Scientist: Which surface does this minibinder cover? The target is an outer membrane beta-barrel domain-containing protein from Holophagaceae.

The target sequence is MGSAMHFKRRTLATAGGFLLASALWAQEAEPSTLGFQVRGSFPESGLADAVGGGNAPGVGVSLLMENDLADYYPGWRYRVGLGMDFWFWGNLTKLPGSAGKVSVGHLDVEAVRMLRPGGGPYLVAGVGIYQWGWSKTDPVLGKVDQKVGHAAGTFGFGYRMTRSLDFELKALMGKMDPDTTAVAIMAAATYRF

The starting binder is DDDLDELVDLVVEKFKKLAEKNGVGNPAVIDFLEEMKDFFKSDDSDFDVSVFKDVVKAVIENN

In silico complex, binder last:
């Protein structure tokens, strides 16, 4: 029960750091379908409540498969993403007895609509399966760890700076459980290898 | 859920191949992908993922 909700932070940090370093050292080359996204986020709504007050920023990383549909649907691209996000109270809002940690593993499908040929601004929207790991306080049982899967959606916009680099601002909305709605505003950078 | 586990396994294996193809298939990335598999295994999702699964499988097969 408790072990199932805890994603190793060292593994996330190590993998994220390596992928970011690899992207920074990669020379401009013909992009592949493989991409890497890093995210910073601010929780809202029930997600903010779960992490202890709404000013605990989150971090996340994903691997992406991304390609275009040019022959069928010019200007449209698709993404499949597998990622992890983590909101932790220890850096900004350390409140004894009320602190929470929230993690989410997710598998997403996103559509990207390029608004101009050759790059530049785009819209993005998607849906995914979000597996939330977090704790709730029960009056009888005390602190109870949960690992709960629900659908969630994302939508936003971005700018394709180069053939390999995007910047993106998007919102996440979904359920963490039947009574708790997660909302996050995310800023992201995507590198395609 | 057996359908979700199968889907996550397929996605993880495809990302491993893509990572190796692109020169980033090191142990840290592989460990991340294995931990993603483990993270999804203890879910109690009650959502029907069949259409989502089909879309993801099609994307995997075309990449």

Colleague: Its three helices cover a largely hydrophobic stretch of the target's strands, including L63, M65, L82, L107 and I129, and meet a helical segment near the target's N-terminus. All structures and changes in binding here are computed from modelled interfaces, and none is measured. Replacements are always in the binder, and the residues they contact are the target's.

Scientist: What happens with N to Q at position 22 and E to M at position 35?

Colleague: Predicted affinity falls. The binder's N22, in helix 1, hydrogen-bonds to target S32, while glutamine bonds to the L34 backbone instead. The binder's E35, in helix 2, bonds to T11 and the K8 backbone. Methionine cannot do the carboxylate's job and rests against M84, and the binder shifts.

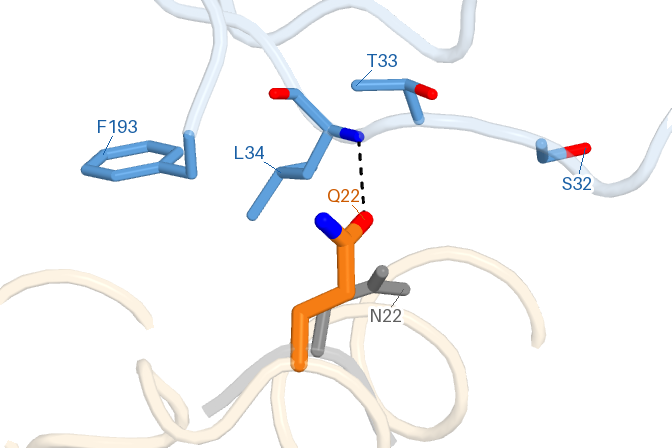
N to Q at position 22 near target S32, L34 and F193, with the old side chain gray, the new one orange and target residues blue. In every panel, a dashed line is a polar contact in that particular model; a bond that most other predictions lack is treated as absent in the text.

Scientist: And V to W at position 24, with E to D at position 35?

Colleague: Predicted affinity falls sharply. In the loop after helix 1, valine touches target F18 and F193, whereas tryptophan trades F18 for F36. Aspartate keeps the charge at 35 but makes no lasting contact, perhaps because it is too short. The binder again moves.

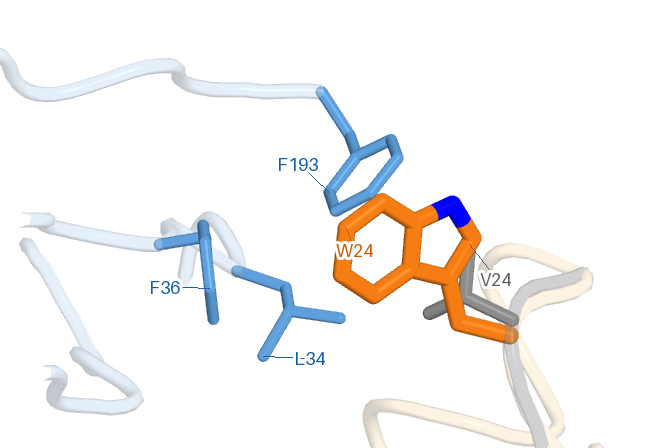
V to W at position 24 beside target L34, F36 and F193.

Scientist: Suppose it is V to I at position 24 and E to K at position 35.

Colleague: That also brings a large fall in predicted affinity. Isoleucine keeps target F193 but exchanges F18 for L34 as the binder shifts. Lysine finds no stable partner, and its amine cannot accept hydrogen bonds as glutamate does.

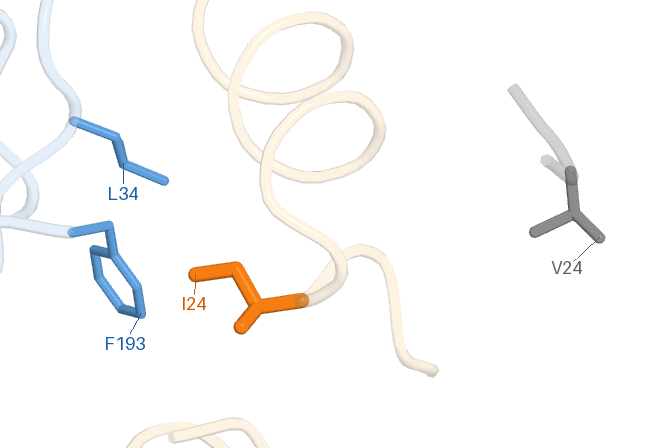
V to I at position 24 beside target L34 and F193.

Scientist: What about V to E at position 29, F to V at position 39 and F to I at position 40?

Colleague: Predicted affinity drops steeply. All three lie in helix 2. Glutamate bonds to target S22 but gives up the nonpolar contact with L19. The ring at 39 spanned M84, V104, G105, Q131 and K147, and valine retains only G105. Isoleucine at 40 trades G105 for L82. Reduced hydrophobic coverage is a plausible cause.

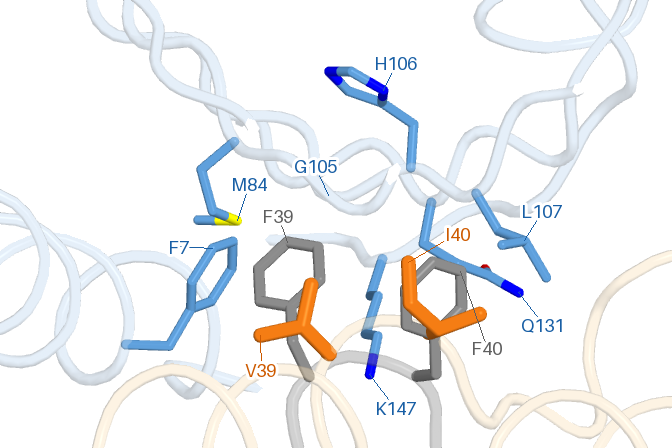
F to V at position 39 and F to I at position 40, near target M84, G105, H106 and Q131.

Scientist: How does L to E at position 33 fare with F to L at position 40?

Colleague: Predicted affinity falls greatly, and the complex cannot be placed reliably, so the new contacts are unknown. The binder's L33 lay against target L63, and its F40 against G105, H106 and Q131. Burying a charge beside a leucine would be costly, but that remains an inference.

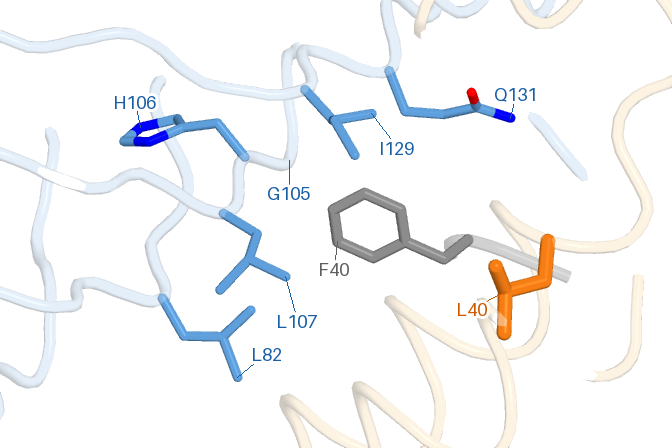
F to L at position 40 laid onto the earlier pose, near target G105, H106 and Q131.

Scientist: Take L to Y at position 18 and N to L at position 26.

Colleague: The fall in predicted affinity is large. In helix 1, leucine sits against target L34 and M65, while the bulkier tyrosine leaves L34 for S32. The loop residue at 26 loses F18. The binder shifts, and new backbone bonds to K147 and S103 apparently fail to compensate.

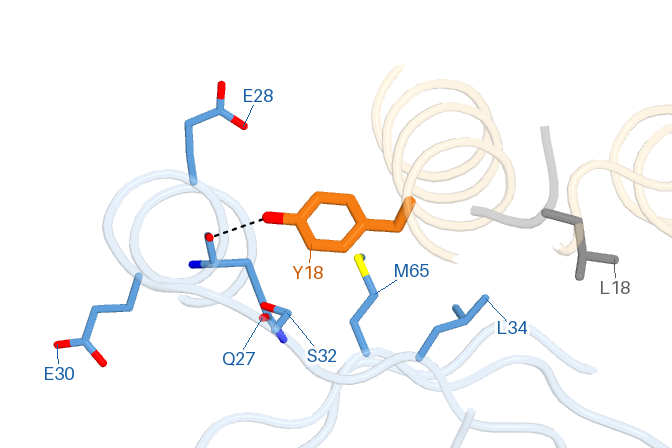
L to Y at position 18 near target S32, L34 and M65.

Scientist: What comes of F to I at position 47 and N to R at position 62?

Colleague: Predicted affinity rises, and both replacements carry forward. In the loop before helix 3, isoleucine keeps target G149 and H150 and adds I129, a natural partner for an aliphatic side chain. Asparagine at 62 only grazed Y78, and arginine also brushes D68 and L69. Neither replacement can be credited alone.

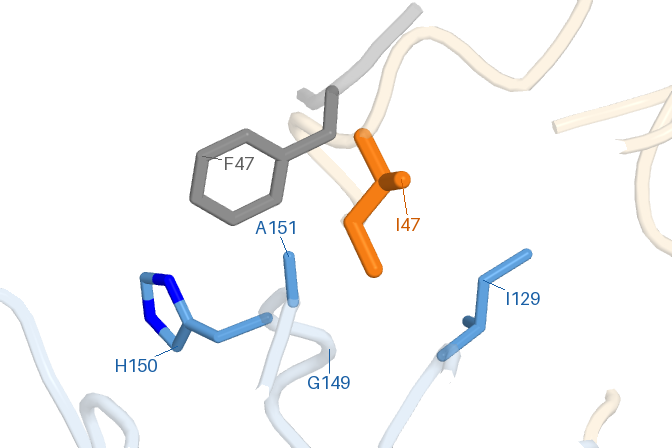
F to I at position 47 among target I129, G149, H150 and A151.

Scientist: From that design, what about F to M at position 39 and V to T at position 59?

Colleague: Predicted affinity falls markedly. Methionine keeps just target M84 and G105 from the ring's broad footprint. In helix 3, valine touched Y78 and V80, but threonine meets W25 as the binder shifts. Its hydroxyl may suit that nonpolar patch poorly.

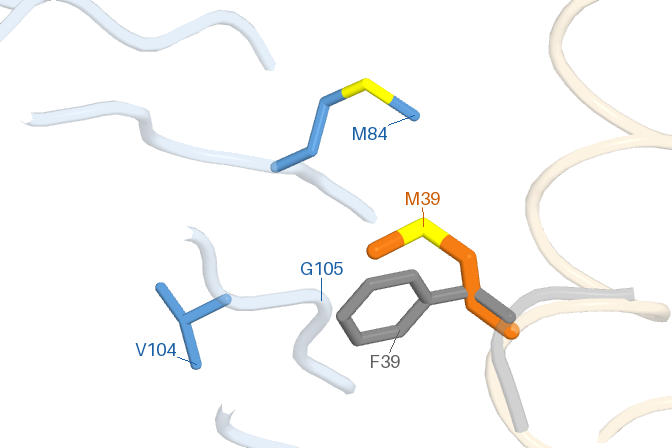
F to M at position 39 beside target M84, V104 and G105.

Scientist: And D to S at position 43, with V to L at position 59?

Colleague: Here predicted affinity rises, making this the best design so far. The loop aspartate had no consistent partner, whereas serine hydrogen-bonds to target Q131. Leucine keeps Y78 and V80, extends to V109 and bonds to Y78 through its backbone. The added reach may fill the patch better, although the binder's V55 loses V109.

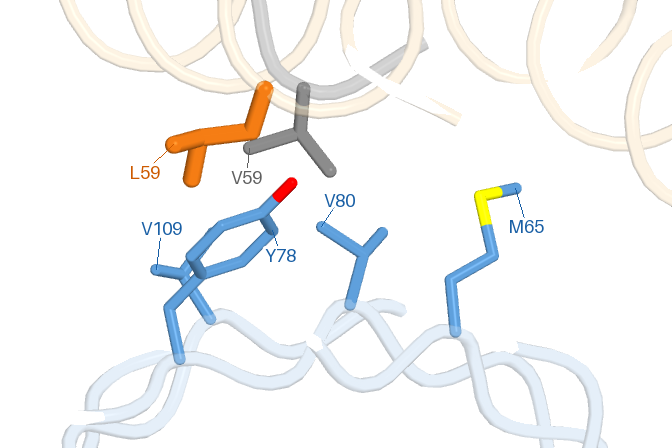
V to L at position 59 among target Y78, V80 and V109.

Scientist: What do L to F at position 4 and V to F at position 24 do?

Colleague: They produce a steep fall in predicted affinity. Each ring keeps its predecessor's partner, target I129 for position 4 and F193 for position 24. Elsewhere, the binder's V11 loses L82 and its F52 loses G128. These modest changes don't explain so large an effect.

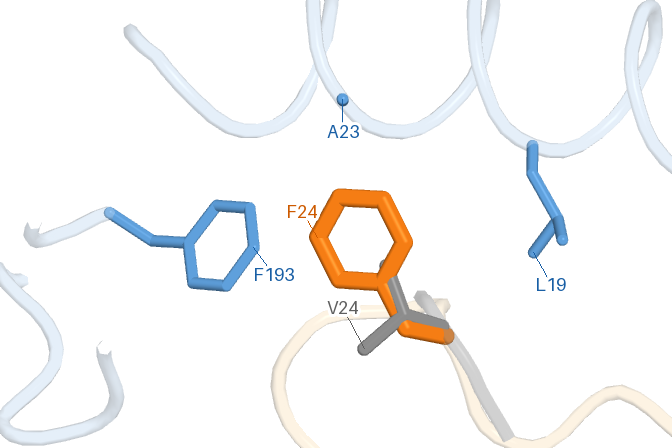
V to F at position 24 near target L19, A23 and F193.

Scientist: Consider F to M at position 40, S to V at position 45 and F to Y at position 52.

Colleague: Predicted affinity rises, so all three are kept. Flexible methionine holds the ring's contacts and adds target I129, plus a bond from its backbone to Q131. Valine stays against G149 without serine's hydrogen bond. In helix 3, tyrosine still lies against V109, V127 and I129, while its hydroxyl can bond to the backbone of L107, V109 and V127. Pairing with backbone while covering nonpolar side chains may help, though the effects can't be separated.

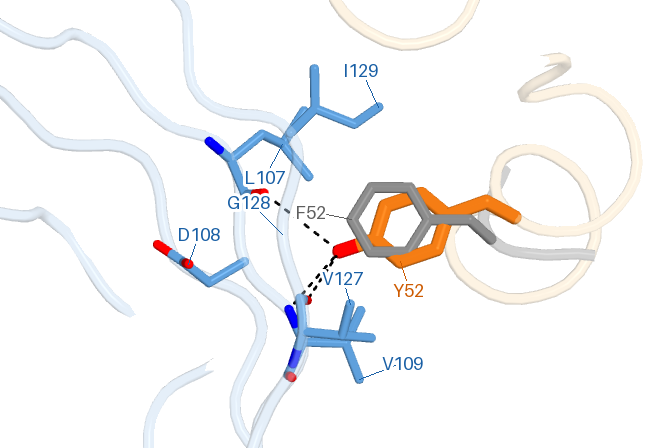
F to Y at position 52 among target L107, V109, V127 and I129.

Scientist: What about F to I at position 39, R to V at position 62 and N to L at position 63?

Colleague: Predicted affinity is essentially unchanged, and the variant is not adopted. Isoleucine touches only target M84. Valine loses arginine's bonds to the D68 and L69 backbone. The terminal leucine gives up bonds to T33 and Y78 but lies against T33, M65 and N67. The contacts don't explain this tolerance, which suggests the ring at 39 is not indispensable.

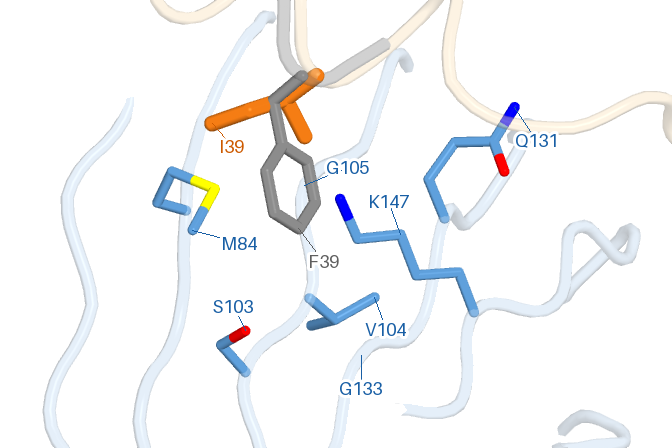
F to I at position 39 near target M84, V104, G105 and K147.

Scientist: And M to L at position 40, with N to K at position 63?

Colleague: Predicted affinity falls. Leucine keeps target G105, H106 and Q131 but misses I129. Lysine loses asparagine's bonds to T33 and Y78 and, unlike leucine at 63, offers no steady contact in return. Since leucine at 40 can be placed here, glutamate at 33 looks the likelier cause of the earlier unreliable complex.

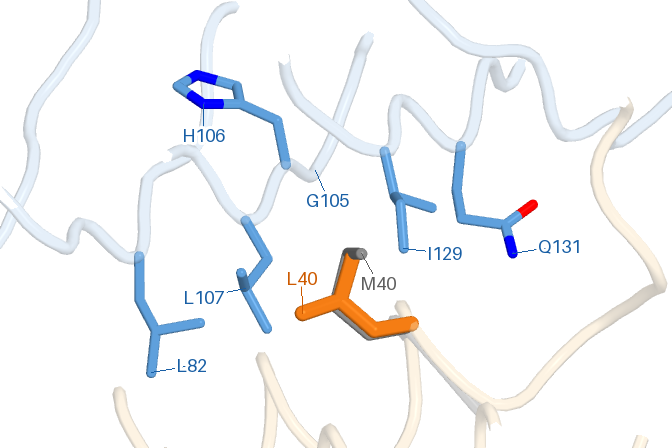
M to L at position 40 near target G105, H106, I129 and Q131.

Scientist: How about V to M at position 24 and L to Y at position 59?

Colleague: There is a fall in predicted affinity. Methionine trades target F18 for L34. Tyrosine keeps V80 and bonds to N67, but leaves Y78 and V109. The binder shifts and its N22 loses the bond to S32, so these larger side chains may fit the original arrangement poorly.

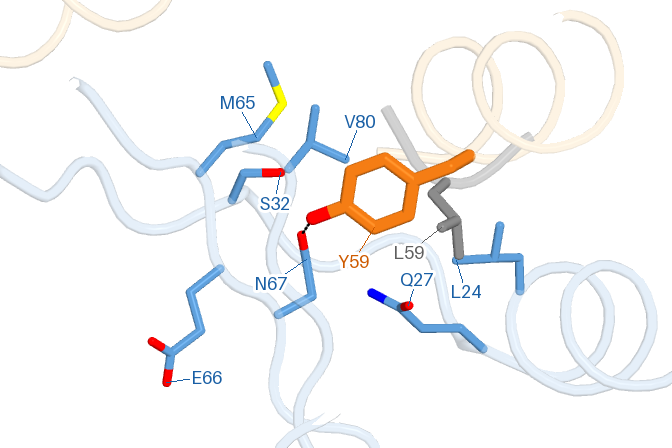
L to Y at position 59 near target M65, N67 and V80.

Scientist: What happens with N to D at position 26 and L to I at position 59?

Colleague: Predicted affinity holds about level, so the best design so far stands. The similarly shaped aspartate still touches target F18. Isoleucine retains Y78 and V80 but loses V109 and the backbone bond to Y78, suggesting neither lost contact is essential.

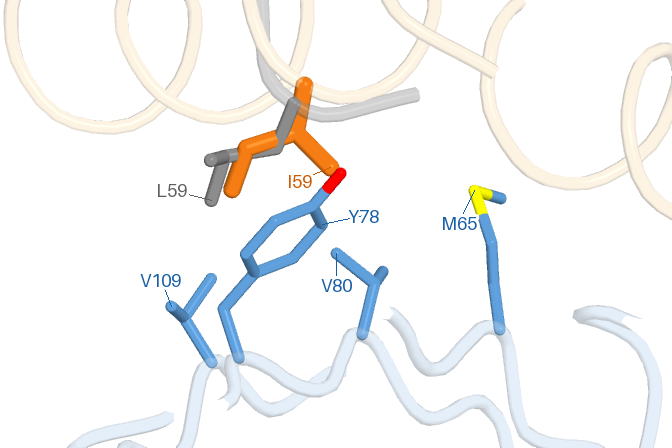
L to I at position 59 near target Y78, V80 and V109.

Scientist: And F to I at position 32, with V to H at position 45?

Colleague: Predicted affinity falls. The phenylalanine in helix 2 bridges target F7, L12 and A15 to L63 on the strands. Isoleucine reaches only L12 and A15, while histidine touches G149 just as valine did. The lost bridge is a plausible reason.

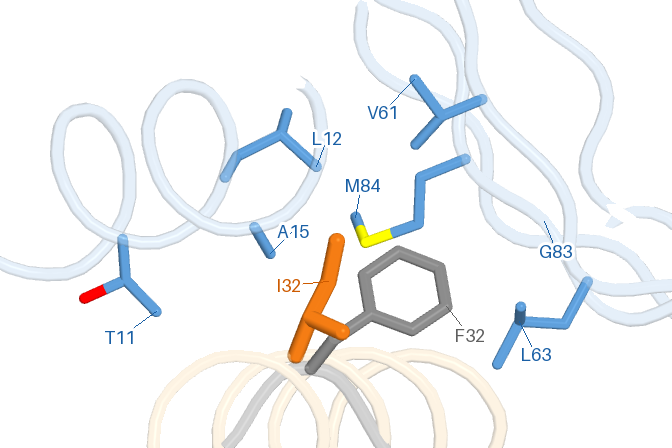
F to I at position 32 near target L12, A15 and L63.

Scientist: Which design comes out best overall?

Colleague: The one with M40, S43, V45, I47, Y52, L59 and R62 in the binder. Its predicted affinity is far above the start's, and its interface is modelled with confidence.

Its sequence is DDDLDELVDLVVEKFKKLAEKNGVGNPAVIDFLEEMKDFMKSSDVDIDVSVYKDVVKALIERN

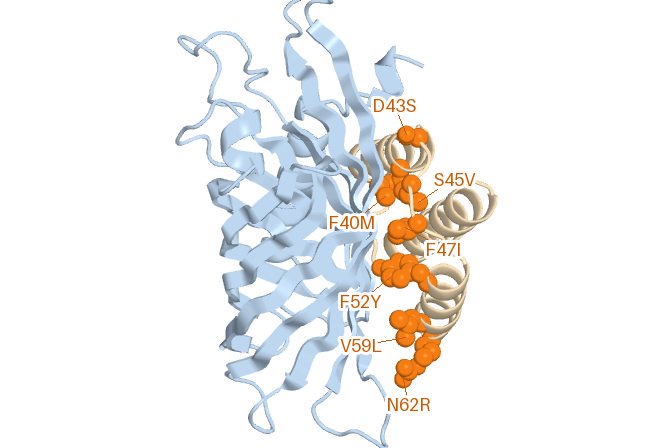
The final complex, with the target pale blue, the binder pale orange and side chains that differ from the start as orange spheres.

Scientist: So what does this target want from a binder?

Colleague: The predictions favor a hydrophobic core with well-placed hydrogen bonds, though every variant combined replacements, so individual preferences are inferred. The binder's F15, L18, L33 and M36 cover the strands around target L34, L63, M65 and L82, while its F32 links them to the helical segment. Its F39 covers a broad patch, although isoleucine was tolerated in one combination.

They also favor methionine at 40 and isoleucine at 47, tyrosine at 52 for bonding to target backbone, and leucine or isoleucine at 59 against target Y78 and V80. For polar contacts, they favor asparagine at 22, glutamate at 35 and serine at 43, while the binder's last two positions look more forgiving. They disfavor enlarging valine at 24, putting a charge at 29 or 33, shrinking the ring at 32, and using threonine or tyrosine at 59.